Side-chain changes in a minibinder directed at an EthD domain-containing protein

The target was an EthD domain-containing protein from Sphingomonadaceae.

Target sequence: MMFKVMWLMKRKAGTSMQDLIDYYESTHSVLGAKLFKENNFRPVKYMRKYLHPMGDPMSEGENSRETEPEYDVAMEMWFHSREDFDRLVEFASSEAVADMIIADERRFLDRERRAVFILEEHETHFG

Starting minibinder sequence: MSEEEEFPDTEEGRKKYQKLQLDVMEKANDIFEKNGKEEAYYFLLDQLVNAKTADEVRILTTLFIALAPEFRKKQ

Predicted starting complex, target first:
Amino acid sequence: MMFKVMWLMKRKAGTSMQDLIDYYESTHSVLGAKLFKENNFRPVKYMRKYLHPMGDPMSEGENSRETEPEYDVAMEMWFHSREDFDRLVEFASSEAVADMIIADERRFLDRERRAVFILEEHETHFG
Amino acid sequence: MSEEEEFPDTEEGRKKYQKLQLDVMEKANDIFEKNGKEEAYYFLLDQLVNAKTADEVRILTTLFIALAPEFRKKQ
């Protein structure tokens, strides 16, 4: 059974969606992958899902086009177990590693606009 | 960075990585003194992102872990 976590994050003010994608893919995700590998963390997946707005065709109000989206990217990590996730969090929150991650995130993210979820998936099979 | 990459486990290889560590440490300290903590962090992060071998990643990660707390205390 996979343990799946999602971070929702907003890009830094004054930057474009392309700025977010460029930095996250060329720099921040590379940093993360290197830190994971060097410290024997092997998430099953490490994914960035960039959220391009579209109008909600089922919206009943004027609001579907009104507001800036709350988040720009959903990052997912998948682990074989909760324990594997807990180990990574313990490493990432250690003083020096946290400094490293936070400093890099400040280059491209608004660290005050984020939310974290454990994912519970339910699927319909069409067949 | 895979096990297929050769890691220098020779005296020459060890000297190469010691020099990397010293050179990066000296530059990071100079940047810290001239430009402050955040710029020193960015320099170290850039070195790590651009590292090409597992040994370089290990050395640079170790160096950041050693230096970051000291920079925090001094600024």

All structures, and all gains, losses and neutral effects described here, were computed rather than measured.

1. The A68N change replaced binder Ala68, on helix 3, which only grazed target Asp99. The predicted effect was strongly negative, and the starting design remained the current lead. The complex could not be modelled reliably, so no contacts were available to explain the loss.

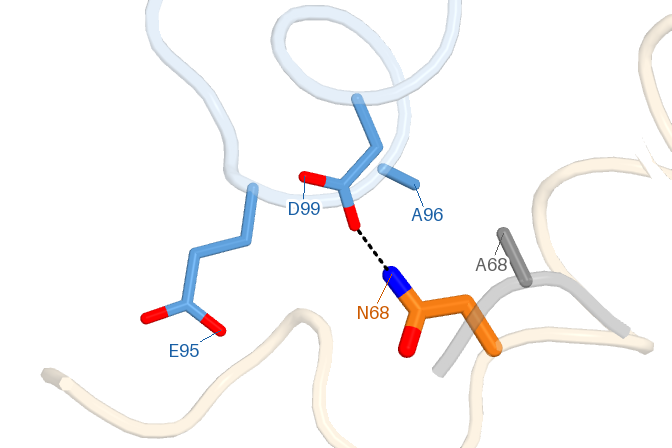
The A68N change near target Glu95, Ala96 and Asp99, with the old side chain in gray, the new one in orange and target residues in blue. Dashes in these pictures mark polar contacts in a single prediction; some don't hold up in repeat predictions, and the text doesn't count them.

2. On helix 2, V49I enlarged a valine that rested on target Thr27 and formed a backbone hydrogen bond to target Lys34. The change was predicted to be damaging and was dropped. Ile49 kept both interactions, leaving the cost of its extra methyl group unexplained.

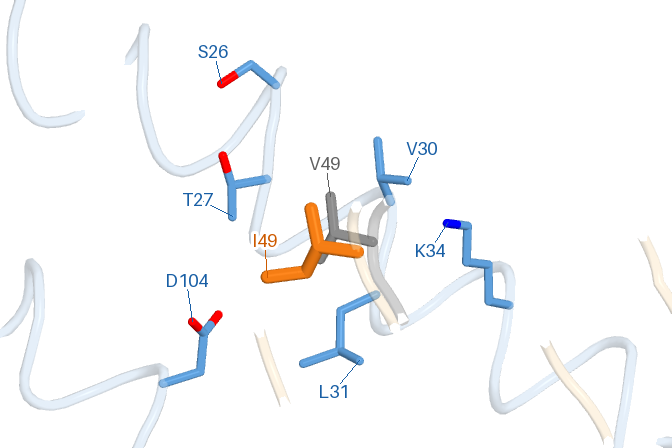
The V49I change beside target Thr27, Val30, Leu31 and Lys34.

3. Binder Leu48, which lay against target Leu31 and made a backbone hydrogen bond to Lys34, was changed in L48F. The predicted effect was negative. Phe48 retained these contacts and also pressed on target Lys34 and Leu35, but binder Arg58 lost its packing against target Glu38. The ring may have been too bulky to fit without disturbing its surroundings.

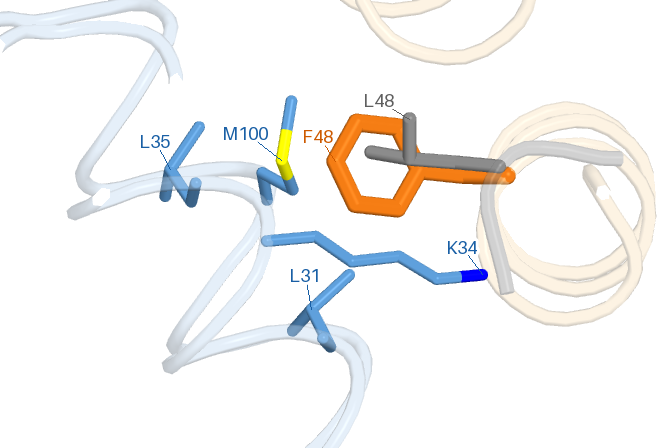
The L48F change among target Leu31, Lys34, Leu35 and Met100.

4. In L48I, the same helix 2 leucine facing target Leu31 became its beta-branched isomer. This was predicted to be advantageous, and the variant became the current lead. Ile48 preserved the leucine's contacts, while binder Val49 gained packing against target Val30. Changing shape without adding volume probably let the helix settle more closely.

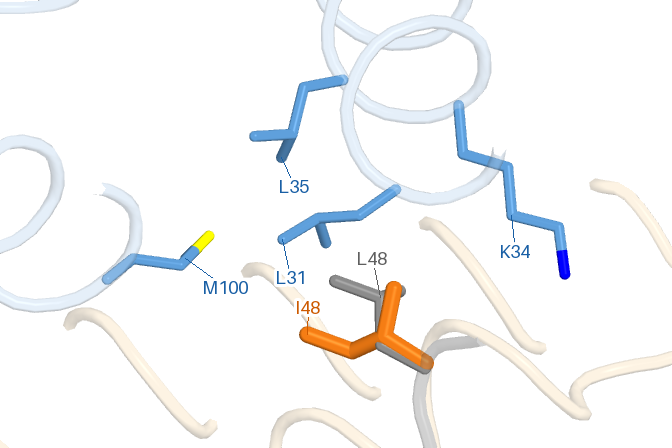
The L48I change among target Leu31, Lys34, Leu35 and Met100.

5. D46E lengthened the helix 2 aspartate that formed a salt bridge with target Arg107. A strongly negative effect was predicted. Glu46 carried the same charge but made no lasting contact with the target, suggesting that the longer, more flexible side chain positioned its carboxylate less dependably.

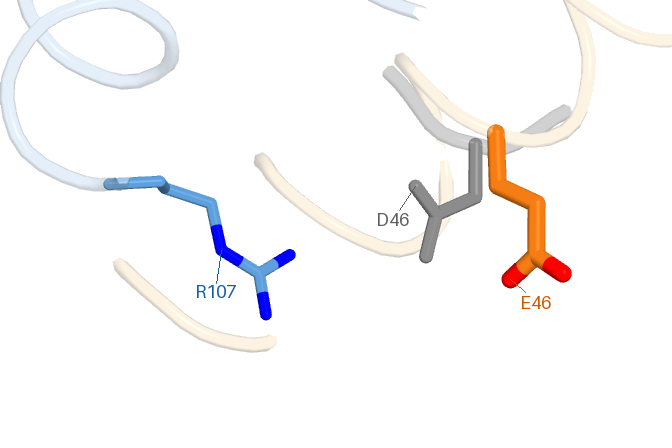
The D46E change beside target Arg107.

6. On helix 3, A54S added a hydroxyl to an alanine that brushed target Glu38. The change was predicted to be tolerated, without a clear gain, and the current lead was retained. Ser54 only skimmed target Lys37 and Glu38, apparently too lightly to matter.

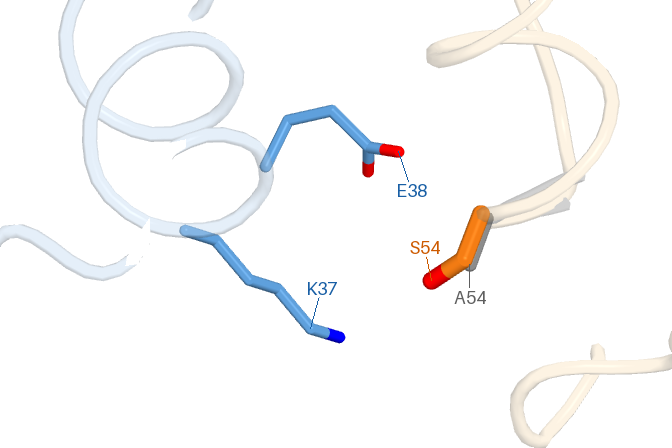
The A54S change near target Lys37 and Glu38.

7. F64H replaced the helix 3 phenylalanine lying against target Asp99 and Met100. It was predicted to be severely damaging. His64 kept only the Met100 contact, although binder Ile65 now also reached that methionine. The smaller, more polar ring probably covered this surface less well.

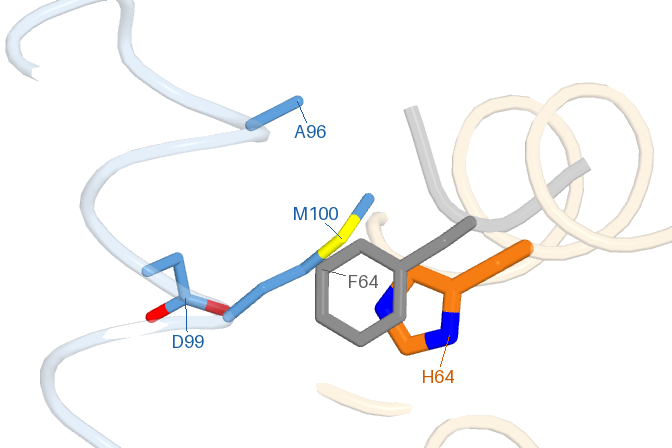
The F64H change beside target Ala96, Asp99 and Met100.

8. One variant combined D46N, at the salt bridge to target Arg107, with A68E, at an alanine that rested on target Ala96 in the current lead. The predicted effect was strongly negative. Asn46 scarcely reached Arg107, while Glu68 lay against target Ala96 and Asp99, and binder Tyr41 and Phe64 lost their contacts with that aspartate. Both the missing salt bridge and repulsion between the carboxylates could have contributed.

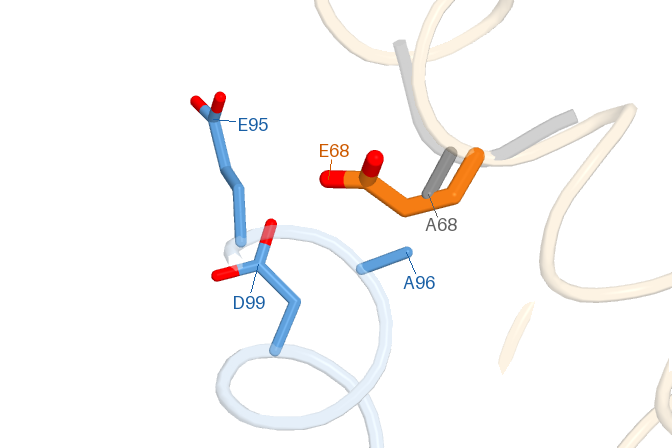
The A68E change near target Glu95, Ala96 and Asp99.

9. E38A and Y42E were made together on helix 2, where binder Glu38 had grazed target Arg106 and binder Tyr42 had covered target Ala103 and Arg107. The pair was predicted to be highly damaging. Ala38 had no persistent contact, and Glu42 touched only Arg107, without forming a salt bridge. Lost aromatic packing was a plausible cause, although neither change was tested alone.

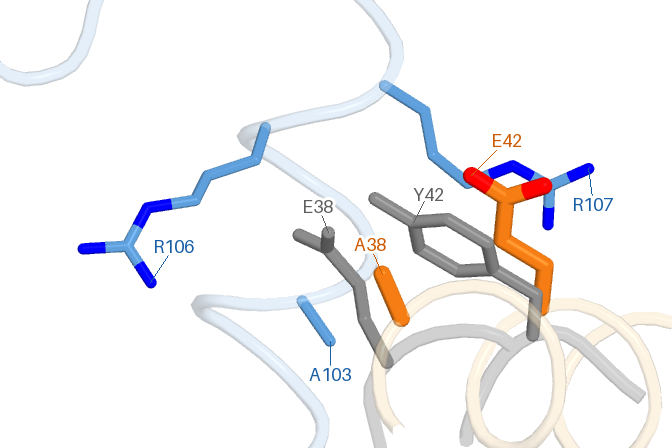
The Y42E and E38A changes near target Ala103, Arg106 and Arg107.

10. Binder Val57, on helix 3, leaned on target Lys34 before the V57N change. The predicted effect was large and negative. Asn57 still touched Lys34, so the contacts gave no explanation, though an amide may suit the lysine's hydrocarbon stem less well than valine does.

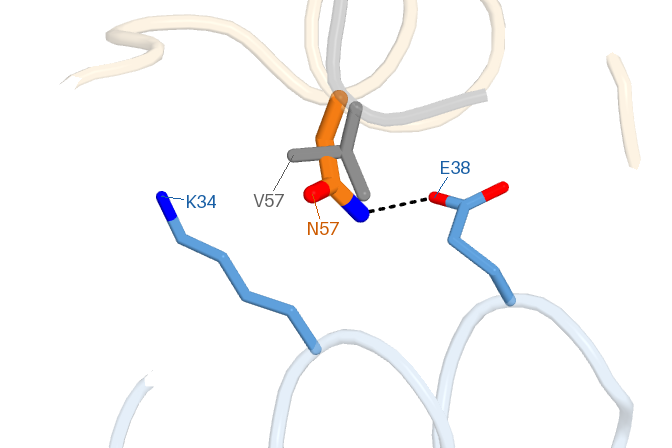
The V57N change beside target Lys34 and Glu38.

11. Y42L put an aliphatic side chain in place of the tyrosine over target Ala103 and Arg107. This was predicted to be damaging. Leu42 kept both partners, but the packing around it shifted: binder Tyr41 and Ile48 gained target Met100 and Lys34, respectively, while binder Leu45, Phe64 and Ile65 lost target Ala103, Asp99 and Ala96. The tyrosine may therefore have helped to seat both helices.

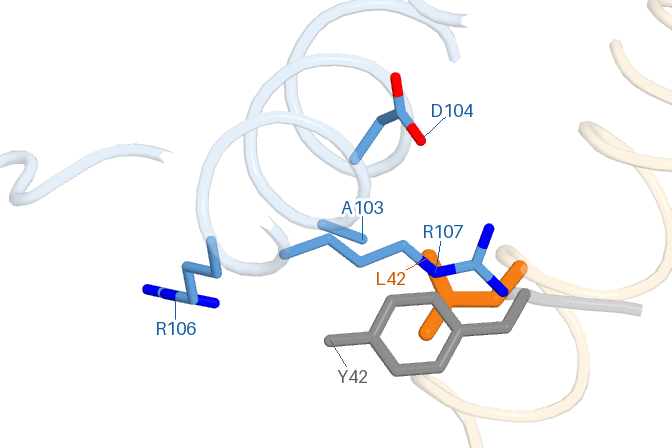
The Y42L change near target Ala103, Asp104, Arg106 and Arg107.

12. A51R altered a loop residue with a backbone hydrogen bond to target Lys34, and the accompanying A68G removed the methyl group resting on target Ala96. Their joint predicted effect was strongly negative. Arg51 kept the backbone bond, but Gly68 made no stable contact, and binder Leu45, Val49 and Phe64 lost target Ala103, Val30 and Asp99, respectively. Glycine may have loosened helix 3, although a cost from the arginine could not be excluded.

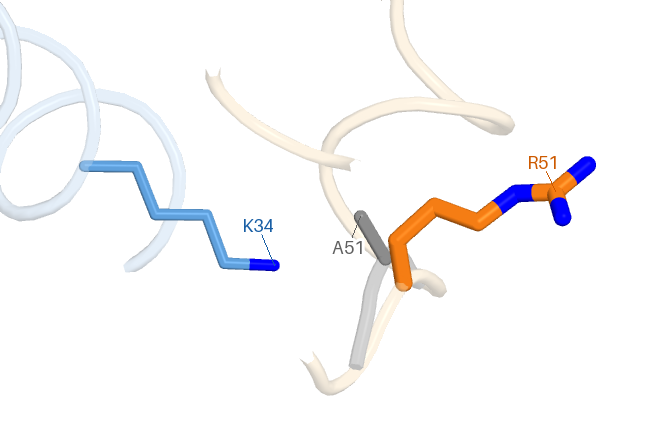
The A51R change beside target Lys34.

13. E4Q neutralized a loop glutamate near the binder's amino terminus that had no sustained contact with the target. The predicted effect was neutral, and the change was not carried forward. Gln4 likewise stayed clear of the interface, which probably explained its lack of influence.

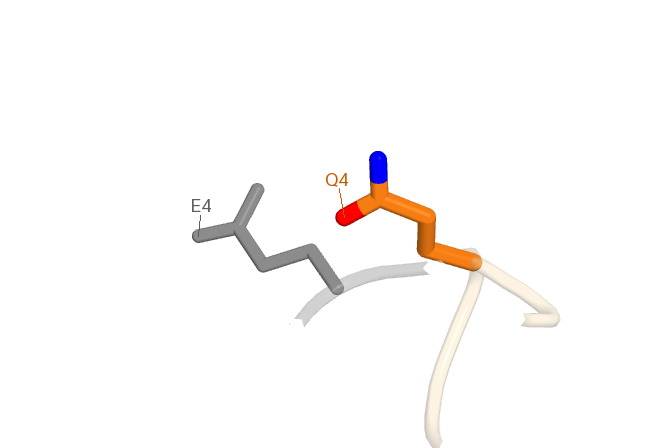
The E4Q change, with the old binder laid onto the new pose and no target residue close enough to be drawn.

14. A54S was next paired with T61L on helix 3, where Ala54 had lightly touched target Glu38 and Thr61 had just reached target Leu35 and Glu38. The predicted effect was positive, and both changes entered the current lead. Leu61 packed against target Leu35, Glu38 and Met100, and Ser54 now hydrogen-bonded to target Lys37 and Glu38. Because A54S alone had been neutral, the gain probably depended on leucine filling a largely nonpolar space, perhaps also bringing the serine within bonding range.

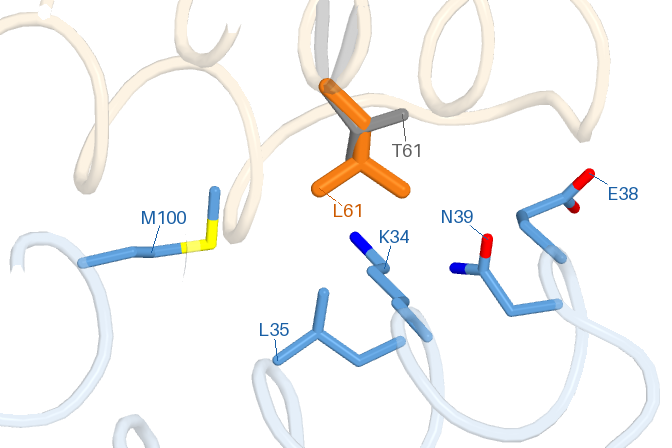
The T61L change among target Leu35, Glu38 and Met100.

15. D46E, at the salt bridge to target Arg107, was combined with F64P, at the ring covering target Asp99 and Met100. The combination was predicted to be severely damaging. Glu46 kept the salt bridge this time, while Pro64 touched only Met100. Despite new contacts elsewhere, including a salt bridge from binder Glu3 to target Lys37, binder Tyr41 lost its hydrogen bond to target Asp99, and binder Leu45 and Ala68 lost target Ala103 and Ala96. Proline may have distorted helix 3, but D46E had already been highly damaging alone, so the blame could not be apportioned.

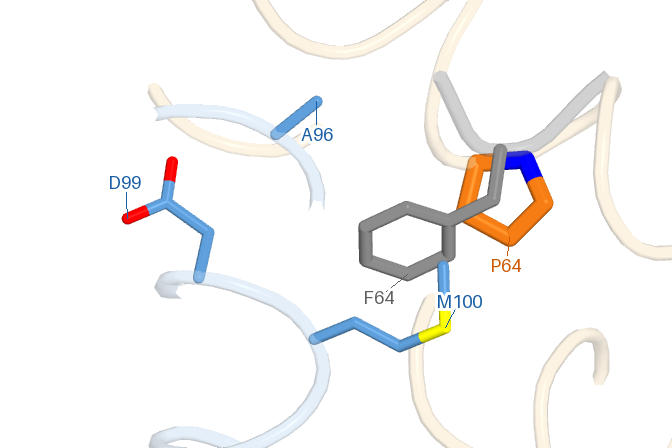
The F64P change beside target Ala96, Asp99 and Met100.

16. L45I reshaped the helix 2 leucine surrounded by target Leu31, Met100, Ala103 and Asp104. The variant was predicted to be advantageous and became the current lead. Ile45 touched only Met100 and Asp104, while binder Ile48 gained target Met100. A better fit around that methionine may have outweighed the lost contacts.

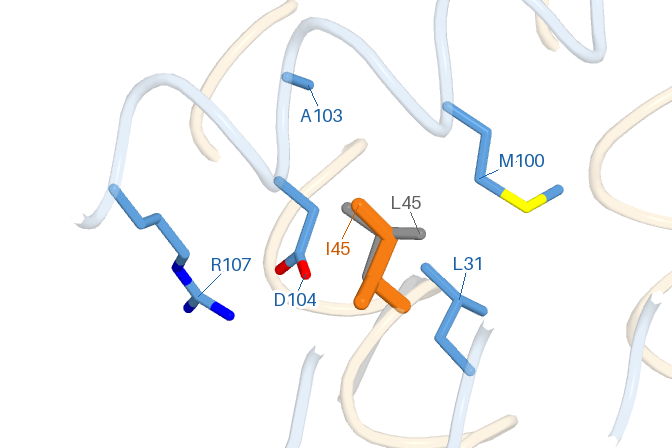
The L45I change among target Leu31, Met100, Ala103 and Asp104.

17. A68N was tried again in the current lead, where Ala68 sat against target Ala96. The predicted effect was strongly negative, and the alanine was retained. Asn68 kept that contact and hydrogen-bonded to target Asp99, but binder Tyr41 lost its own bond to the aspartate. The new interaction seemed to compete with an existing one.

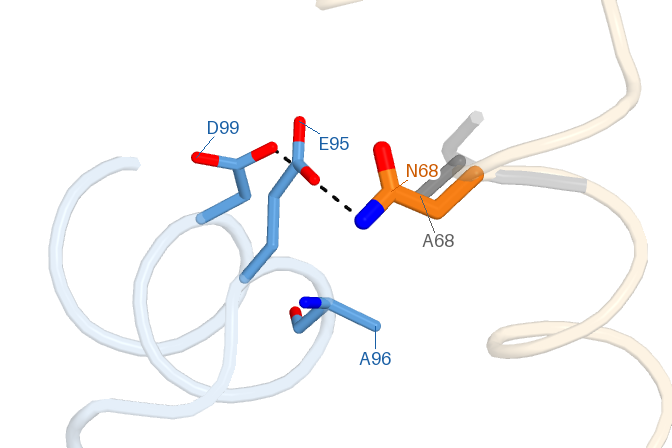
The A68N change near target Glu95, Ala96 and Asp99.

The best design was variant 16, which carried L45I, L48I, A54S and T61L. Relative to the starting design, their combined predicted effect was strongly positive, and the interface was modelled with confidence.

Final sequence: MSEEEEFPDTEEGRKKYQKLQLDVMEKANDIFEKNGKEEAYYFLIDQIVNAKTSDEVRILLTLFIALAPEFRKKQ

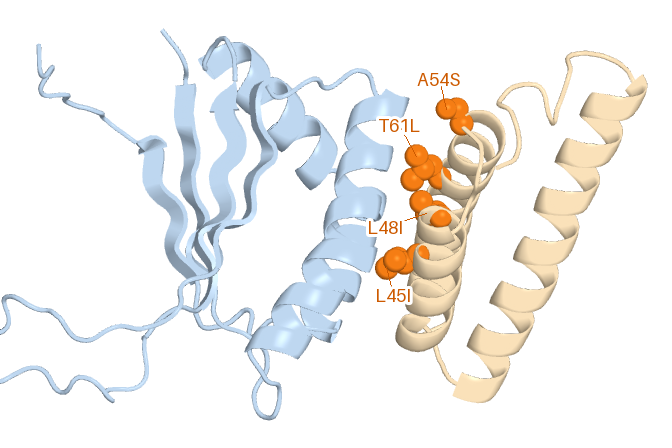
The whole final complex, with the target in pale blue, the binder in pale orange and the side chains that differ from the start as orange spheres.

Overall, the predictions favored a closely fitted aliphatic core over target Leu31, Leu35 and Met100, with isoleucine at binder positions 45 and 48 and leucine at 61. Around it they favored valine at 49 and 57, and the aromatic rings of binder Tyr42, over target Ala103 and Arg107, and binder Phe64, over target Asp99 and Met100. The modelled polar contacts joined binder Asp46 to target Arg107, binder Tyr41 to target Asp99, binder Arg72 to target Glu95 and Asp99, binder Ser54 to target Lys37 and Glu38, and binder Arg58 to target Glu38. Backbone hydrogen bonds from binder positions 48, 49 and 51 held target Lys34.

The predictions disfavored extra bulk at binder positions 48 and 49, a longer acid at 46, loss of the ring at 42, and polar replacements at 57 and 64. At position 68, beside target Ala96 and Asp99, they favored keeping the small alanine.